# Substitutions in a minibinder against a YCII-related domain-containing protein

The starting design is a 93-residue helical minibinder that lays its fourth and fifth helices against a bacterial YCII-related domain-containing protein.

Target sequence: MSYRAVEDFMPLALQHGPAHVARLHEFRDRGLLLMVGTFDEPMNGDAMGVFTTREAAEEFIAGDPFVLGGVVASHSVRPWNEVLHPG

Starting design: SNLPGLKRKVREAPARAGRYGAEELIRVVREGGTLEEGIDVLKAVIEVLEEAKLSKAQIRNTLYEVLFKALMKVDIPDEMHSKLWSWIQKEMA

Backbone model:
């Protein structure tokens, strides 16, 4: 799952932040969300999450306060193949 | 809180002020810190960035980054989040 934020996202992200974080914890506790993070250089509100299934990612997006509240300009879901390294 | 350490890190790398400020705010929240201690973190970042001649808009955006990154990493009580956010808006208006 990938998010691209709107240009002036920070005020909206701060407004919707607590509800968004609660949803992140809910999906993690259900075993559906494996990893989530944001990017720097630049810090533009783009984010990525790894879910166990496409259906879990789509469920998350459908009720995400950041999507519903206008923080997210666009989103996408792509199958991802983990590549394990020795060590 | 370790405000002298925070100020030293921000002076050495002002572009990372958002990261360093967030790390300190996270520590304050995890240790059961008060709203006042959270505000002191924000004030420390402001002080150093003003020394570095950043604009008010640049400092405001950095403070928003601090709060946002902390919010994503630690459970900030809703009242504390609201008051920190309001404080930034008022101070940097």

Much of the interface surrounds the target's Leu14, which meets binder residues Tyr64, Leu67, His81 and Trp85. His81 also hydrogen bonds to its backbone. The binder's Phe68 sits among target Met10, Ala13, Thr38, Met43 and Phe66, while binder Leu71 and Met72 cover the target helix from Gly17 to Val21. On a target loop, Asp40 forms a salt bridge with binder Lys69 and lies near the like charge of binder Glu65.

All structures and binding outcomes here are computational estimates, and none has been measured.

## Round 1: Met72Leu + Asp78Ser

Predicted affinity rises with Met72Leu + Asp78Ser, and this variant becomes the current lead. On helix 4, Met72 rests against target His20 and Val21, whereas the shorter leucine only grazes Val21 and Thr38. On helix 5, serine gives up Asp78's faint contact with target Pro18. Binder Lys69 also settles against target Met43. A better fit for helix 4 is plausible, but neither substitution can be credited alone.

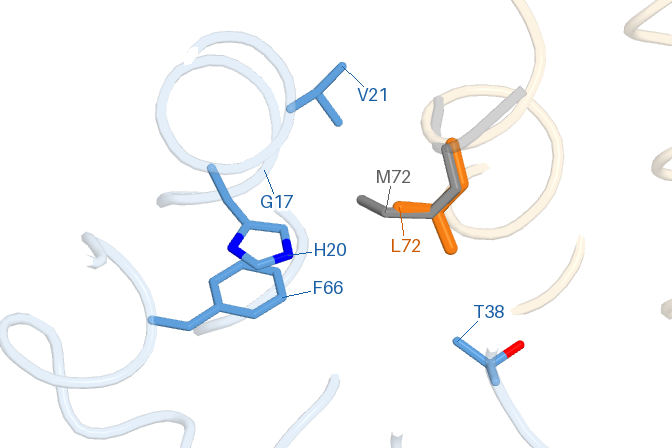
Met72Leu near target His20, Val21 and Thr38, with the old side chain in gray, the new one in orange and target residues in blue. Dashes in these pictures mark polar contacts in a single prediction; some don't hold up in repeat predictions, and the text doesn't count them.

## Round 2: Tyr64Val + Leu72Phe

Tyr64Val + Leu72Phe is expected to reduce affinity relative to the current lead. Valine still touches target Met10 and Leu14, and phenylalanine reaches target His20, Val21 and Leu24. However, binder His81 loses its backbone hydrogen bond, and Trp85 leaves target Gln15. Redistributing bulk along helix 4 may shift helix 5 out of position.

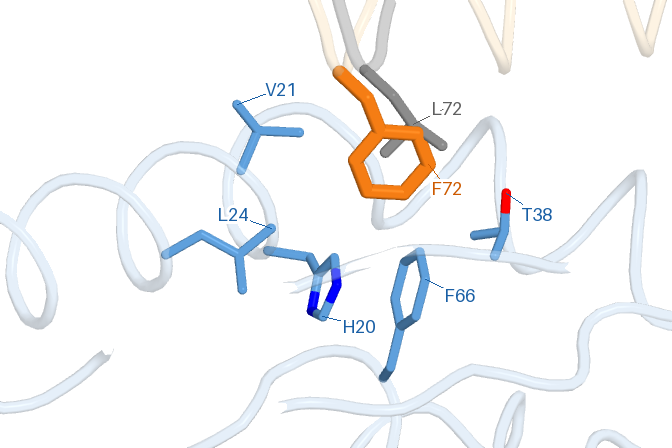
Leu72Phe beside target His20, Val21 and Leu24.

## Round 3: Asp75Glu + Trp85Tyr

With Asp75Glu + Trp85Tyr, predicted affinity is about the same, so the current lead stays. Position 75 lies in a binder loop and makes no lasting target contact with either acid. Trp85 spans target Pro11, Leu14 and Gln15, while tyrosine keeps only Leu14, suggesting that the indole's extra reach adds little.

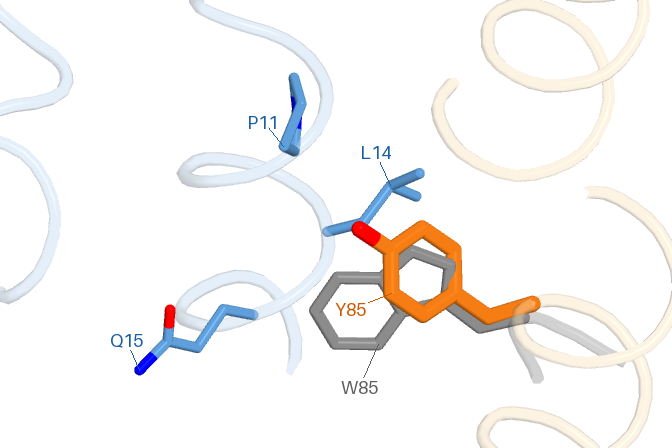
Trp85Tyr with target Pro11, Leu14 and Gln15.

## Round 4: Lys69Arg

Lys69Arg gives higher predicted affinity and is carried forward. Like lysine, arginine pairs with target Asp40 and lies against Met43. Nearby, binder Phe68 gains target Phe9, binder Leu71 gains target Val21, and binder Glu65 no longer sits close to Asp40. Arginine's broad guanidinium group suits a carboxylate, and may hold this one in a geometry that improves packing and eases repulsion.

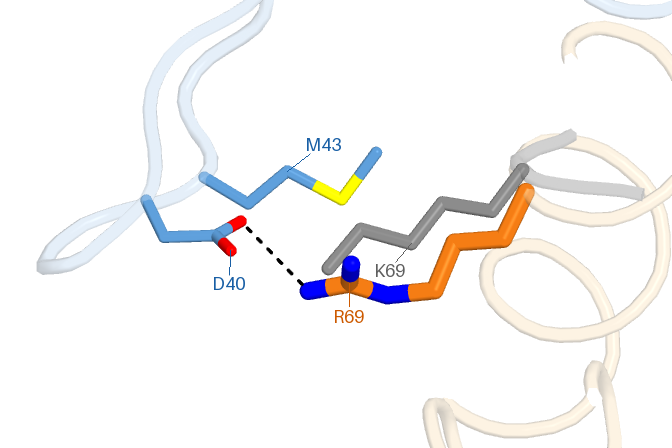
Lys69Arg alongside target Asp40 and Met43.

## Round 5: Arg69Leu

Predicted affinity falls sharply with Arg69Leu. Leucine preserves the nonpolar contact with target Met43 but offers no charge to Asp40, and binder Leu71 loses target Val21. The missing salt bridge is the likeliest cause.

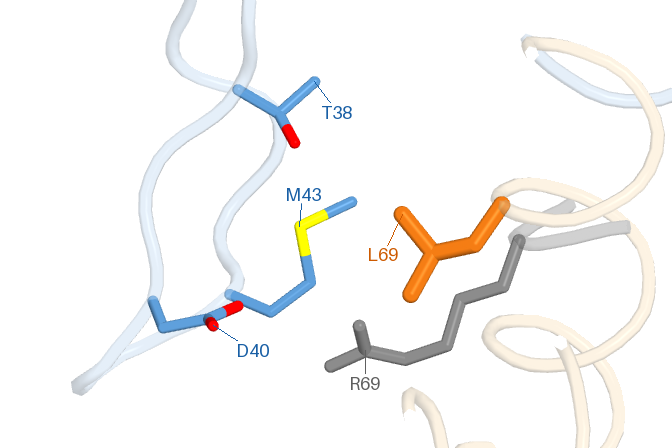
Arg69Leu near target Thr38, Asp40 and Met43.

## Round 6: Glu65Lys + Leu67Phe

For Glu65Lys + Leu67Phe, predicted affinity is much lower. Both helix 4 positions keep their target partners, Met43 for position 65 and Leu14 for position 67, while binder Trp85 loses target Gln15. These contacts do not explain so large a drop. The charge reversal, the bulkier ring or both could be responsible.

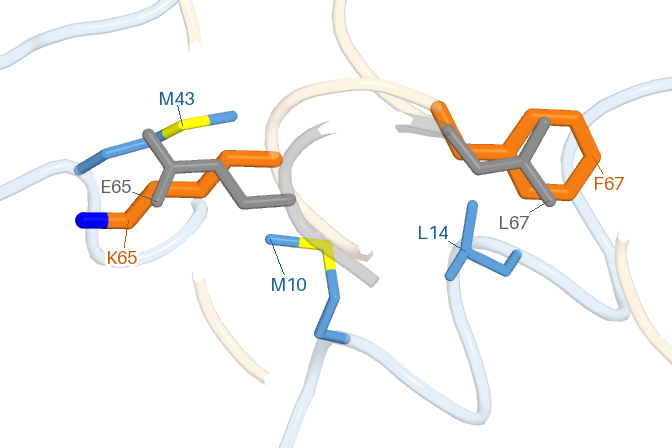
Glu65Lys + Leu67Phe with target Met10, Leu14 and Met43.

## Round 7: Tyr64His

Tyr64His leaves predicted affinity essentially unchanged and is not kept. Histidine covers target Met10 and Leu14 as tyrosine does, and binder Arg19 picks up a packing contact with target Asp40. A smaller ring appears adequate at position 64.

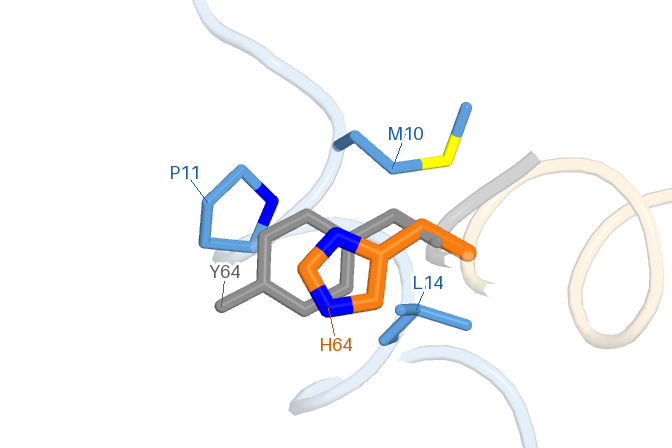
Tyr64His beside target Met10, Pro11 and Leu14.

## Round 8: Arg69Leu + Leu71Asn

Together, Arg69Leu + Leu71Asn are expected to reduce affinity greatly. The variant cannot be placed reliably on the target, so its contacts are unknown. In the current lead, Arg69 pairs with target Asp40, and Leu71 covers target Gly17, Pro18 and Val21. Arg69Leu is already costly alone, so any further penalty from putting a polar amide against that nonpolar patch is uncertain.

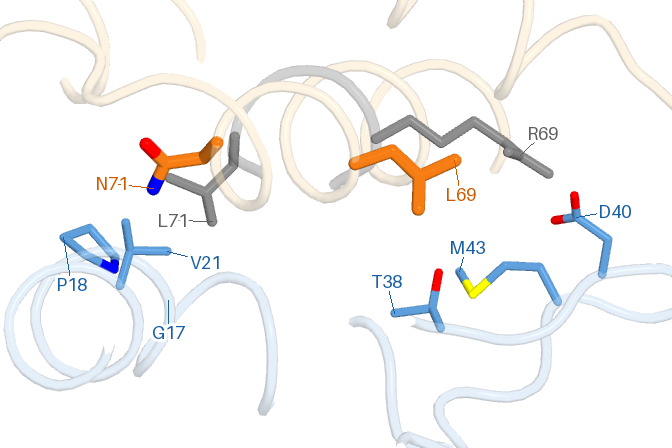
Arg69Leu + Leu71Asn with target Gly17, Pro18, Val21, Asp40 and Met43.

## Round 9: Arg19Lys

Predicted affinity holds roughly steady with Arg19Lys, and the current lead keeps arginine. From binder helix 2, either side chain forms a salt bridge with target Asp40. Unlike position 69, this site seems indifferent to which of the two supplies the charge.

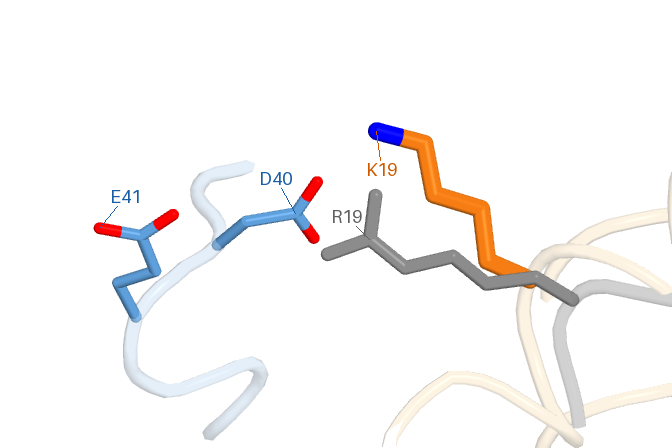
Arg19Lys near target Asp40 and Glu41.

## Round 10: Arg69Tyr

Arg69Tyr brings a steep fall in predicted affinity. Tyrosine stays against target Met43 and forms a hydrogen bond to Asp40 in place of the salt bridge. A neutral hydroxyl is apparently a poor replacement for a positive charge here.

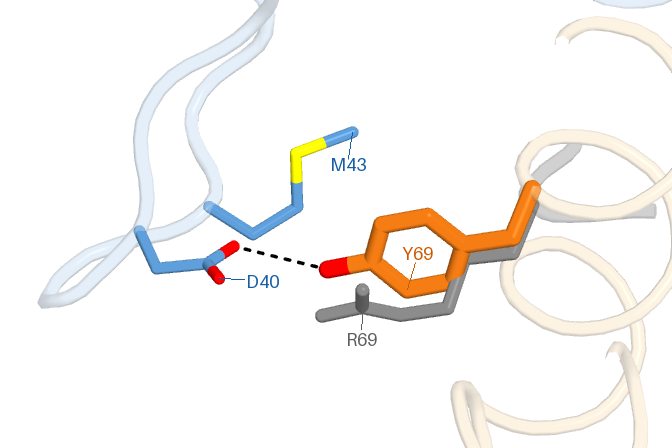
Arg69Tyr beside target Asp40 and Met43.

## Round 11: Ala22Val + Arg69Lys

Predicted affinity is far lower with Ala22Val + Arg69Lys. Position 22, on helix 2, has no consistent target contact before or after, and Lys69 retains target Asp40 and Met43. Yet binder Arg19 loses its own bridge to Asp40, and binder Phe68 loses target Phe9. Undoing round 4 probably explains part of the drop. The branched valine might also disturb nearby Arg19, though its effect is not isolated.

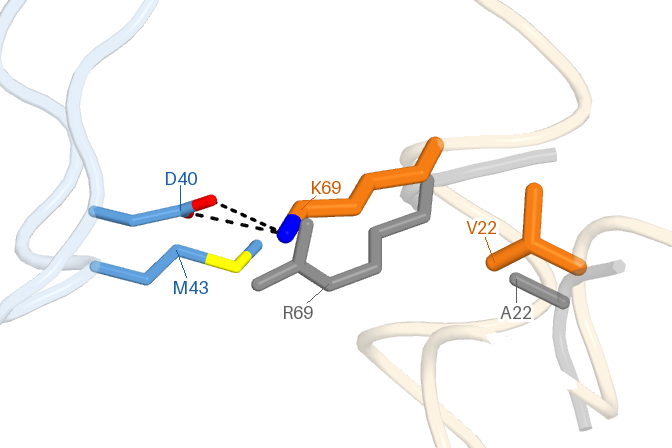
Ala22Val + Arg69Lys with target Asp40 and Met43.

## Round 12: His81Tyr

His81Tyr is expected to enhance affinity and joins the current lead. Tyrosine keeps histidine's hydrogen bond to the target's Leu14 backbone, along with its packing against Leu14 and Pro18. Elsewhere, binder Arg19 gains a salt bridge with target Glu41. The longer side chain may serve the same partners with better geometry, although the local contacts do not show why it is favored.

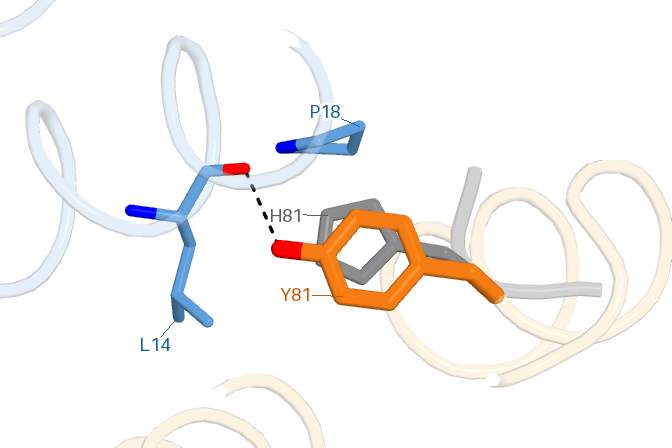
His81Tyr next to target Leu14 and Pro18.

## Round 13: Leu67Tyr + Arg69Val

Against the new lead, Leu67Tyr + Arg69Val has much lower predicted affinity. No dependable bound arrangement emerges. Valine cannot replace arginine's charge at target Asp40, and tyrosine adds bulk where Leu67 meets target Leu14. Both resemble substitutions in earlier unfavorable variants, but their shares cannot be separated.

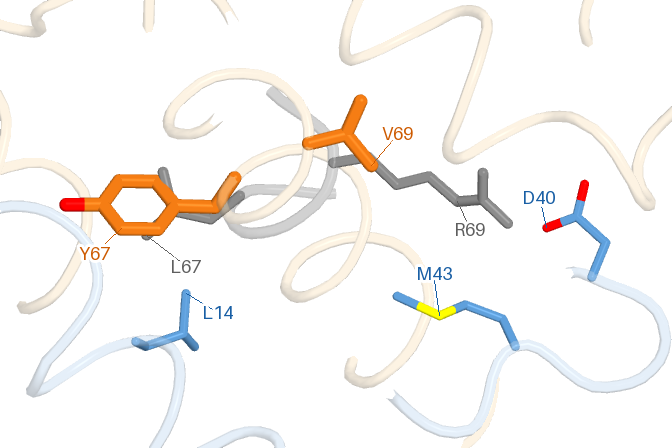
Leu67Tyr + Arg69Val with target Leu14, Asp40 and Met43.

## Round 14: Arg69Tyr

Predicted affinity falls when Arg69Tyr is made in the lead carrying Tyr81. A hydrogen bond again replaces the salt bridge to target Asp40, while the Met43 contact persists. Binder Arg19 also loses target Glu41, and binder Phe68 loses target Phe9. The preference for arginine appears to survive the change on helix 5.

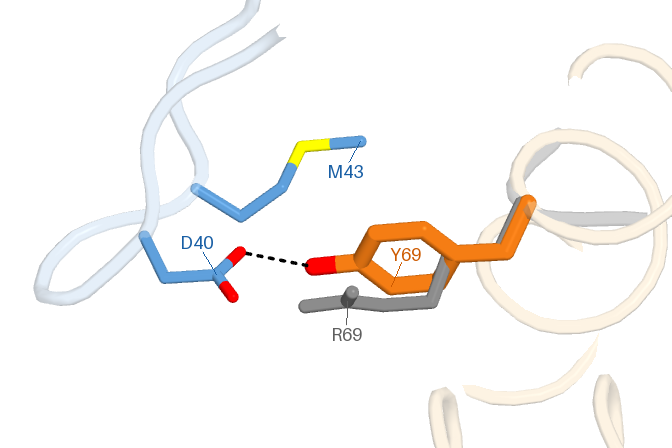
Arg69Tyr near target Asp40 and Met43.

## Round 15: Ser78Asp + Trp85Leu

Ser78Asp + Trp85Leu raises predicted affinity, and both are kept. Position 78 returns to its starting aspartate, with neither residue steadily engaging the target. Leu85 keeps tryptophan's contact with target Leu14 but drops Gln15. Binder Phe68 now touches Leu14, while Tyr81 stops packing against it and retains the hydrogen bond. The smaller residue at 85 may let the binder resettle around Leu14, but Asp78 could also contribute.

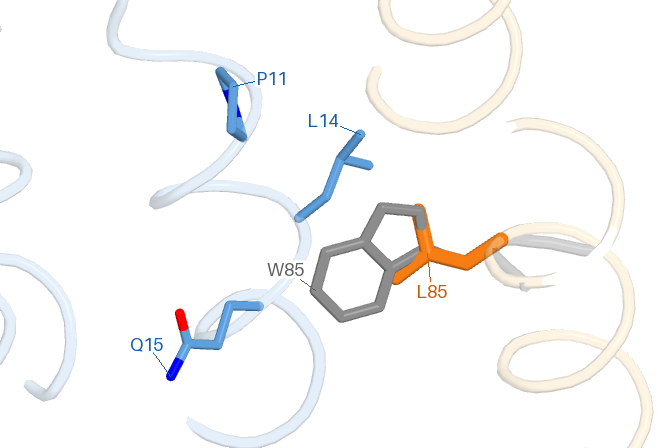
Trp85Leu beside target Pro11, Leu14 and Gln15.

## Round 16: Arg19Tyr + Tyr81Met

A large fall in predicted affinity follows Arg19Tyr + Tyr81Met. Tyr19 loses the bridge to target Asp40 and finds no stable partner. Met81 only brushes target Leu14, giving up the backbone hydrogen bond and the Pro18 contact. Although binder Glu65 gains target Met10, binder Leu67 and Phe68 lose Leu14, and Leu71 loses Pro18. Removing both polar anchors seems to loosen the packing between them.

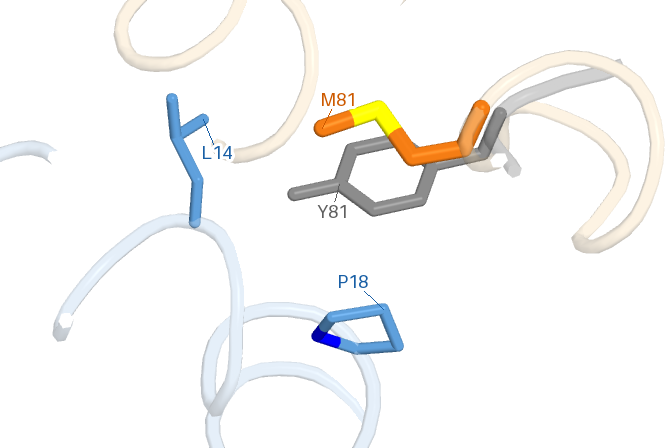
Tyr81Met with target Leu14 and Pro18.

## Round 17: Arg69Tyr + Tyr81Phe

Arg69Tyr + Tyr81Phe is expected to reduce affinity substantially. Tyr69 lies against target Asp40 and Met43, again trading the salt bridge for a hydrogen bond. Phe81 touches target Leu14 and Pro18 but lacks the hydroxyl that bonds to the backbone. Since Arg69Tyr is unfavorable alone, the cost of losing that hydroxyl remains unresolved.

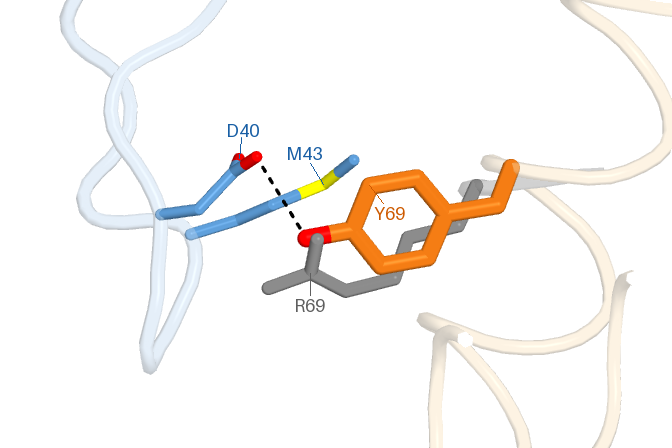
Arg69Tyr alongside target Asp40 and Met43.

## The final design: Lys69Arg + Met72Leu + His81Tyr + Trp85Leu

The round 15 variant ranks best overall, with far higher predicted affinity than the start and a confidently modelled interface.

Final sequence: SNLPGLKRKVREAPARAGRYGAEELIRVVREGGTLEEGIDVLKAVIEVLEEAKLSKAQIRNTLYEVLFRALLKVDIPDEMYSKLLSWIQKEMA

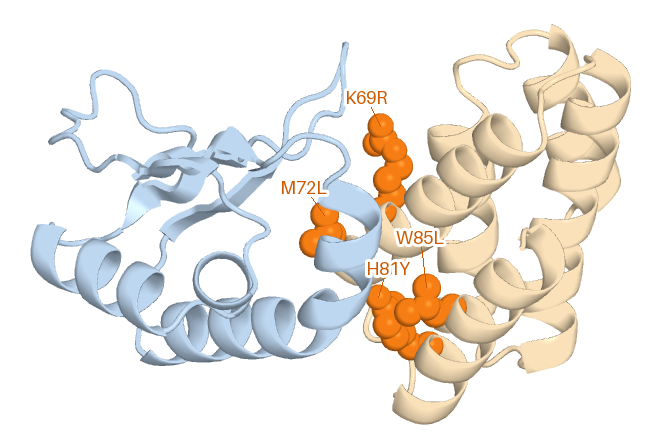
The final complex, with the target in pale blue, the binder in pale orange and side chains that differ from the start as orange spheres.

## What this target wants from a binder

The predictions most clearly favor positive charge at target Asp40. Binder position 69 does best with arginine, which also lies against target Met43, while arginine or lysine serves at position 19.

They also favor a nonpolar surface along the target's helical face. Binder Phe68 sits among target Phe9, Met10, Ala13, Leu14, Met43 and Phe66, though it is never varied. Binder Leu67 meets Leu14, Leu71 covers target Gly17, Pro18 and Val21, and position 64 accepts tyrosine or histidine. At binder position 81, the preferred residue is tyrosine, whose ring rests on Pro18 while it hydrogen bonds to the Leu14 backbone. Leucine suffices at 72 and 85, although each arrives with a second substitution.

Above all, the predictions argue against an uncharged residue at 69. With less certainty, because the evidence comes from pairs, they disfavor aromatics at 67, loss of the hydrogen bond at 81, and the combinations containing Glu65Lys, Ala22Val or Leu72Phe. A larger side chain that touches more of this target does not reliably raise predicted affinity.